The target was a STAS domain-containing protein from a Planctomycetota bacterium: MSESSYFVARLGQTVFVRSVGLANMKNAPMLDSFLREAVGQGASLVCVDLSACSGMDSTFMGLLVGFSQELVRTRGQLVVVNPTTQNLRLLDMLGVSAVLPVIAQVEPAALEFVVIPGNPSVSPAQRMDIVRRAHQHLIGLNAENEAKFSAFLQALEGDLAKRRAHQQG

The starting design was a 72-residue minibinder: MPFDALEELIDSNDEFDFVMRRLLRLADRFYRAGDWERADNALDLMYDFARFSDENSEELVRFIRRLKRRIR

Co-folded model of the target and the binder:
């Protein structure tokens, strides 16, 4: 059984991420946690290498859109490098490649990469919120995504609202 | 109902299964209301999550694909 993981390295204000295997809702919290910390510590360029990525879902792609938009606000950038043909088709299908740079055939940096340790312990509500935010970012890209995801987003928002009301009541 | 049979293929033990069951309920609701486009959109999303999941079952993915054909 192959394992999916994220390998990371840092050089100055640049963060490098290699996605190995599947990039999906299950492992999205690992990447979300790491990138939030890195951006909070001043990372201005995030380079996401998809050369070993065998598949990605809308949660992962929405996460990339969200961090790209955040970095642009602080004059930074998220770039995708070395996508496979399948990766490109998936990114194009959701309009992601129209809103962030995609660069083919970039030689890997001679850096010491480490694996993001473990899957962070996240509650069901925290995971649903990651999924919700990712799809909210995708809906913002174009009308086709809005039509595709709006009912799902509304359902997730309702579920999260019920959890908050139950916790406070 | 074909949606009931699909639900039996979803493992109910984690957040992936919760999202899948939510999407299944949306697809079923739209189908019963005659909203074939929204039902198909929900099934498309289920298919995409399933085929890019470490925990997907080939049987689940094939059943989703067959169900989408029947709605059209």
């Amino acid at each position: 059984m192959s394992e999916s993981s994220y390998f990371v390295a840092r050089l100055g204000q640049t963060v490098f991420v290699r996605s190995v295997g599947l990039a999906n809702m299950k492992n999205a919290p690992m990447l979300d946690s790491f990138l939030r910390e890195a951006v909070g510590q001043g990372a201005s360029l995030v380079c996401v290498d998809l050369s070993a990525c065998s598949g990605m879902d809308s949660t992962f792609m929405g996460l990339l859109v969200g961090f790209s938009q955040e970095l642009v606000r602080t004059r930074g950038q998220l770039v995708v490098v070395n996508p496979t043909t399948q990766n490109l088709r998936l990114l194009d299908m959701l309009g992601v490649s129209a809103v962030l740079p995609v660069i083919a055939q970039v030689e890997p940096a001679a850096l010491e990469f480490v694996v993001i340790p473990g899957n962070p312990s996240v509650s069901p509500a925290q995971r649903m919120d990651i999924v919700r935010r990712a799809h909210q970012h995708l809906i913002g890209l174009n009308a086709e995504n809005e039509a595709k995801f709006s009912a799902f987003l509304q359902a997730l928002e309702g579920d999260l609202a019920k959890r908050r009301a139950h916790q406070q009541g | 109902m074909p949606f009931d049979a699909l639900e039996e293929l979803i493992d109910s033990n984690d957040e992936f299964d919760f999202v899948m069951r939510r999407l299944l309920r949306l697809a079923d609701r739209f189908y019963r209301a005659g909203d074939w486009e929204r039902a198909d959109n929900a099934l498309d999303l289920m298919y995409d999550f399933a085929r890019f999941s470490d925990e997907n079952s080939e049987e689940l993915v094939r059943f989703i694909r067959r169900l989408k054909r029947r709605i059209r």

The site centred on a hydrophobic patch formed by target Met25, Phe149 and Phe152, bordered by charged residues such as Lys26, Lys148 and Asp159. The binder laid its second and third helices across it, while the loop after helix 3 reached target Asn24 and Gly55 to Asp57. All structures and outcomes here were computed rather than measured, so experiments might show something different.

The first mutant, E55N in that binder loop, ranked better and became the baseline. Glu55 had formed a salt bridge with target Lys26, which Asn55 only grazed, while binder Leu26 settled against target Ala155. The bridge was apparently dispensable, as exposed ion pairs often are, though the local contacts did not explain the gain.

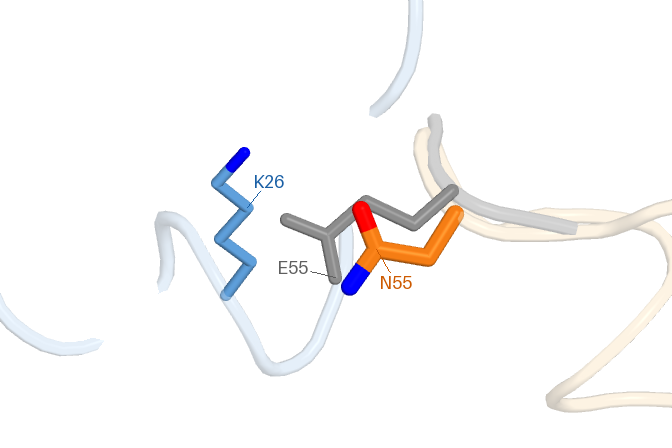
E55N beside target Lys26, with the old side chain in gray, the new one in orange and the target residue in blue. The close-ups each come from a single predicted structure, whose polar contacts are dashed; some don't hold up in repeat predictions, and the text doesn't count them.

Changing L26P and F30I together in helix 2 gave a mutant that ranked far worse. Pro26 still met target Ala155, but Ile30 hardly reached Ala151, where the phenylalanine had rested, and contacts loosened further along the helix. Proline lacks the amide hydrogen that a helix needs, making distortion a plausible cause, although the pair did not isolate it.

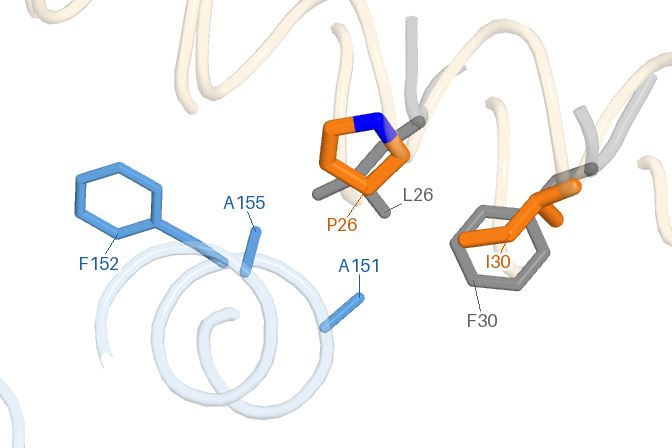
L26P and F30I with target Ala151, Phe152 and Ala155.

F18Q, also in helix 2, was predicted to bind more weakly. The ring had lain against target Met128 and Asp159, whereas glutamine merely brushed Met128 and Arg163. A flexible polar side chain was probably a poor cover for the methionine.

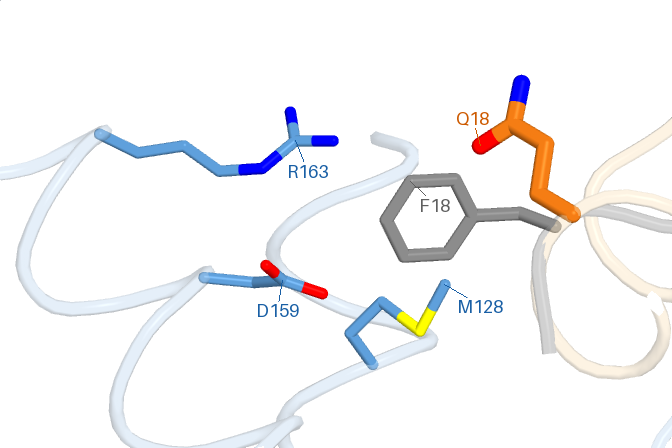
F18Q with target Met128, Asp159 and Arg163.

The combination of D48M in helix 3 and F52Y in the loop was predicted to be advantageous, and both joined Asn55 in the baseline. Met48 gave up the aspartate's salt bridge to target Lys148 and lay against Asp57, Ser58 and Met61. Tyr52 kept the packing on target Gly55, Met56 and Leu90 and the backbone hydrogen bond to Asn24, adding contact with Leu22 and a hydrogen bond to Gln86. Elsewhere, binder Glu15 lost its salt bridge to target Arg127. Broader packing and the new hydroxyl may both have helped, but neither change could be credited alone.

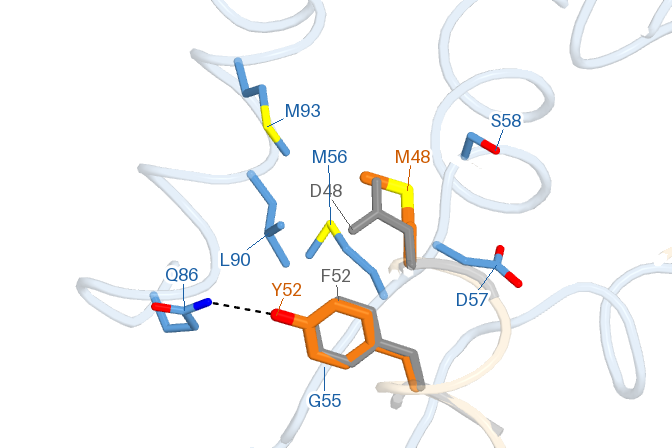
D48M and F52Y among target Gly55 to Ser58, Gln86, Leu90 and Met93.

N41Y, in helix 3, was predicted to be tolerated without benefit and was not kept. Asn41 had hydrogen-bonded to the backbone of target Ala147 and leaned on Lys148. Tyrosine packed against both, and binder Asp54 paired with target Lys26, perhaps offsetting the lost hydrogen bond.

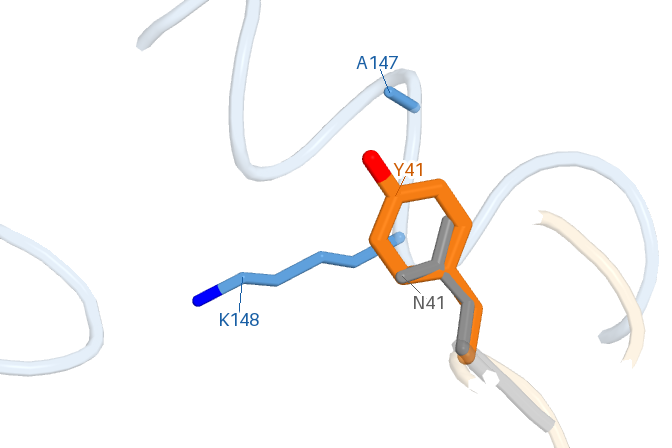
N41Y next to target Ala147 and Lys148.

A mutant carrying F18Q and V19L in helix 2 ranked worse than the baseline. Gln18 lost the ring's contacts with target Met128 and Asp159, while Leu19 held Met25 and Phe152 but also let go of Met128. Since F18Q had been unfavorable alone, it could account for the result without any fault in the leucine.

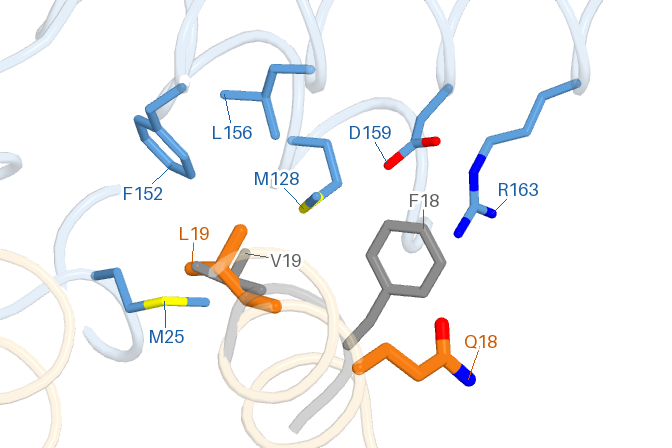
F18Q and V19L with target Met25, Met128, Phe152 and Asp159.

Shortening a helix 2 side chain with L26V was predicted to be damaging. Leu26 had lightly touched target Ala151, Phe152 and Ala155, and valine no longer reached Phe152. The difference in contact was small, so valine's lower helix propensity may also have mattered.

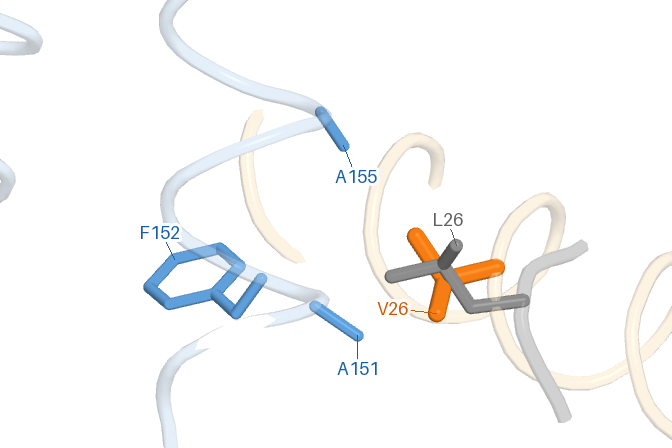
L26V facing target Ala151, Phe152 and Ala155.

With R22I in helix 2 and S53D in the loop, the ranking stayed about level, and the baseline stood. Ile22 exchanged arginine's salt bridge to target Asp159 and contact with Ala155 for packing on Phe152 and Leu156, while binder Arg25 took over the bridge. Asp53, replacing a serine with only glancing contacts, paired with target Lys26. These gains may have balanced the losses.

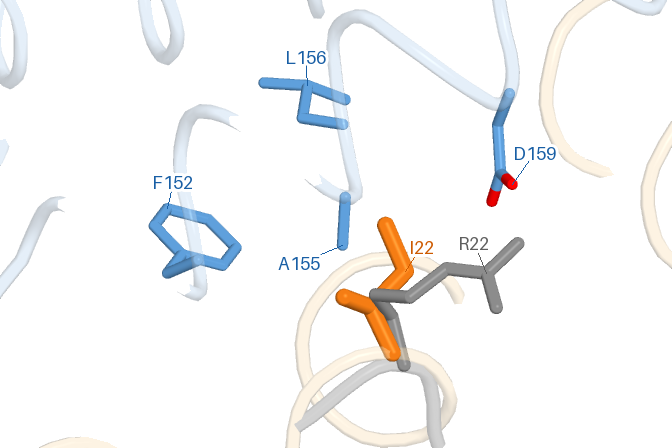
R22I with target Phe152, Ala155, Leu156 and Asp159.

The helix 3 change A42N made little difference to the ranking and was left behind. Alanine had no persistent target contact, and asparagine only skimmed target Phe152, suggesting a position at the margin of the interface.

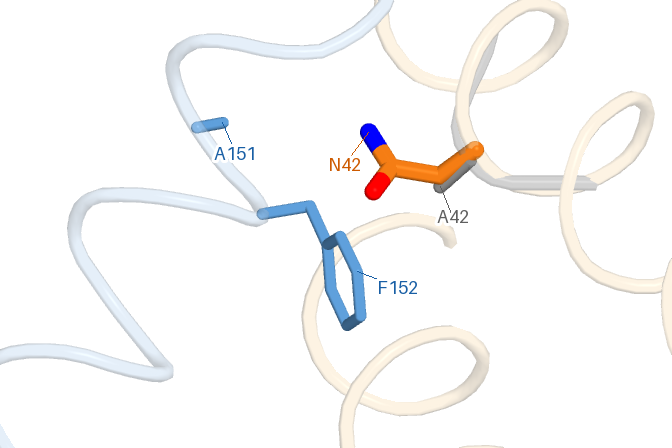
A42N near target Ala151 and Phe152.

For L23A, in helix 2, the prediction was weaker binding. Leucine had pressed against target Phe152, which alanine was too short to reach. Binder Arg22 moved onto that ring and binder Val19 found target Val131, but these contacts seemingly did not replace the leucine's hydrophobic bulk.

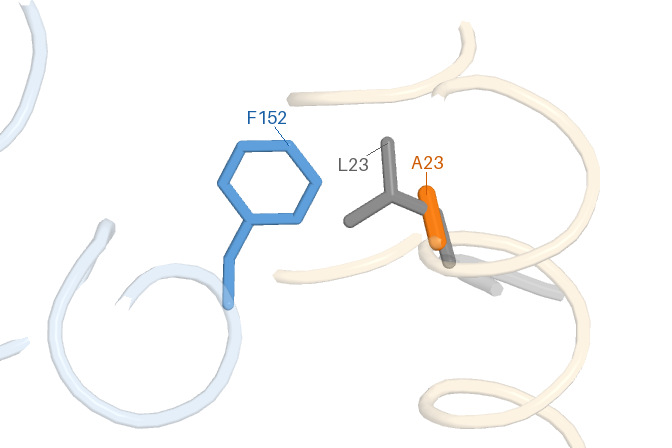
L23A opposite target Phe152.

F30Y, further along helix 2, ranked worse. Either ring rested on target Ala151, and binder Leu26 even gained contact there, so the contacts did not explain the drop. One possibility was that the hydroxyl lost water without finding a partner.

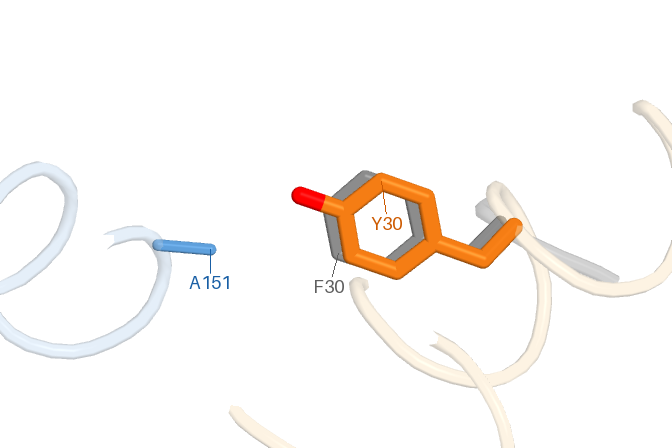
F30Y beside target Ala151.

Together, E15D in helix 2 and N41R in helix 3 were predicted to be severely damaging. The mutant could not be placed reliably on the target, leaving its contacts unknown. Glu15 had lain along target Pro124, Arg127 and Met128, and Asn41 had bonded to the Ala147 backbone. Aspartate's shorter reach or arginine's charge near target Lys148 might have been responsible.

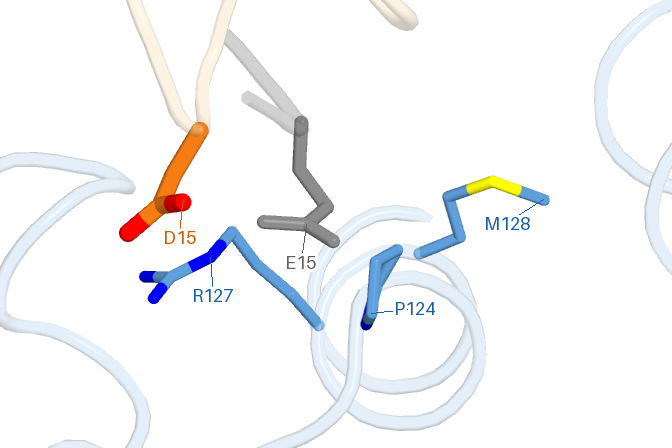
E15D with target Pro124, Arg127 and Met128.

The pairing of R22Y in helix 2 with D44Q in helix 3 ranked far worse. Tyr22 packed against target Asp159 and hydrogen-bonded to it, but the salt bridge was gone. Binder Glu15, Phe18 and Phe49 also lost contact with target Pro124, Asp159 and His135, respectively. Position 44 had no lasting contact in either form. Because the Ile22 mutant had held level, I suspected the bulky ring or the lack of a substitute bridge, though an effect of Gln44 remained possible.

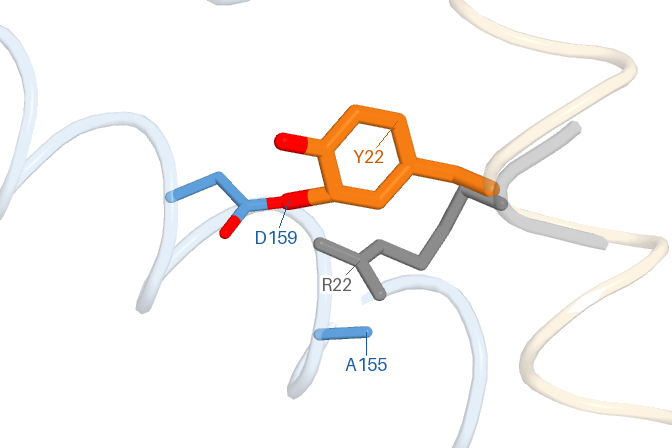
R22Y alongside target Ala155 and Asp159.

M48R in helix 3, with D54S in the loop, was predicted to be very damaging. No dependable model of the complex emerged. Met48 had fitted against target Asp57, Ser58 and Met61, whereas Asp54 had only brushed Ser4, Leu22 and Asn24. A long cation might have fitted poorly near target Lys148, the earlier partner of Asp48, but the two changes were not separated.

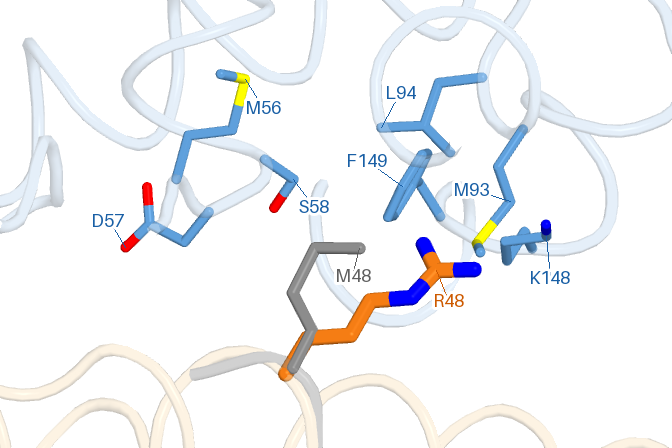
M48R amid target Met56 to Ser58, Met93, Leu94, Lys148 and Phe149.

The mutant with L23V in helix 2 and F49I in helix 3 was predicted to bind much more weakly. Val23 still met target Phe152, but Ile49 retained only Met25, losing the ring's contacts with Asp57, His135 and Phe152. That pointed to position 49 as the larger loss, without proving it.

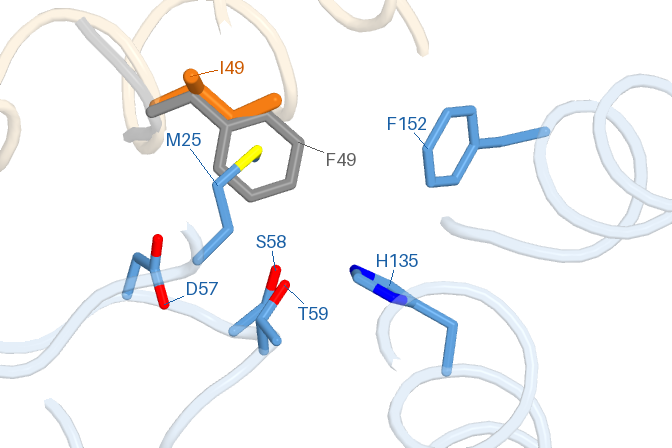
F49I with target Met25, Asp57, His135 and Phe152.

The best design overall carried E55N, D48M and F52Y, ranked far better than the start and had a confidently predicted interface: MPFDALEELIDSNDEFDFVMRRLLRLADRFYRAGDWERADNALDLMYMFARYSDNNSEELVRFIRRLKRRIR

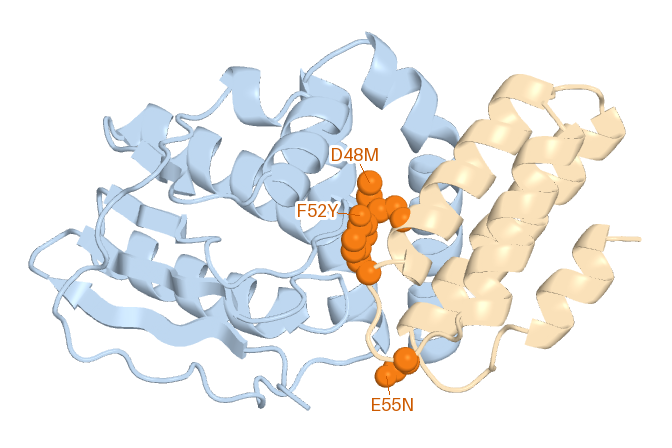
The whole final complex, with the target in pale blue, the binder in pale orange and the side chains changed by D48M, F52Y and E55N as orange spheres.

The predictions favored broad hydrophobic cover of target Met25, Met128, Phe149 and Phe152, supplied by aromatic binder residues at 18 and 49 and aliphatic ones at 19, 23 and 45. Leucine was preferred at 26 and phenylalanine at 30. Met48 and Tyr52, favored as a pair, extended the packing toward target Met61 and added a hydrogen bond to Gln86, while neutral asparagine outranked glutamate at 55. At the rim, binder Glu15, Arg22 and Asn41 were retained, although Tyr41 was tolerated, as was Ile22 alongside Asp53 when Arg25 supplied the bridge to target Asp159. The changes to avoid were smaller side chains at 23 and 26 and added polarity at 18 and 30. On the less certain evidence of paired changes, the predictions also disfavored proline within helix 2, aspartate at 15, tyrosine at 22, arginine at 41 or 48, and loss of the ring at 49.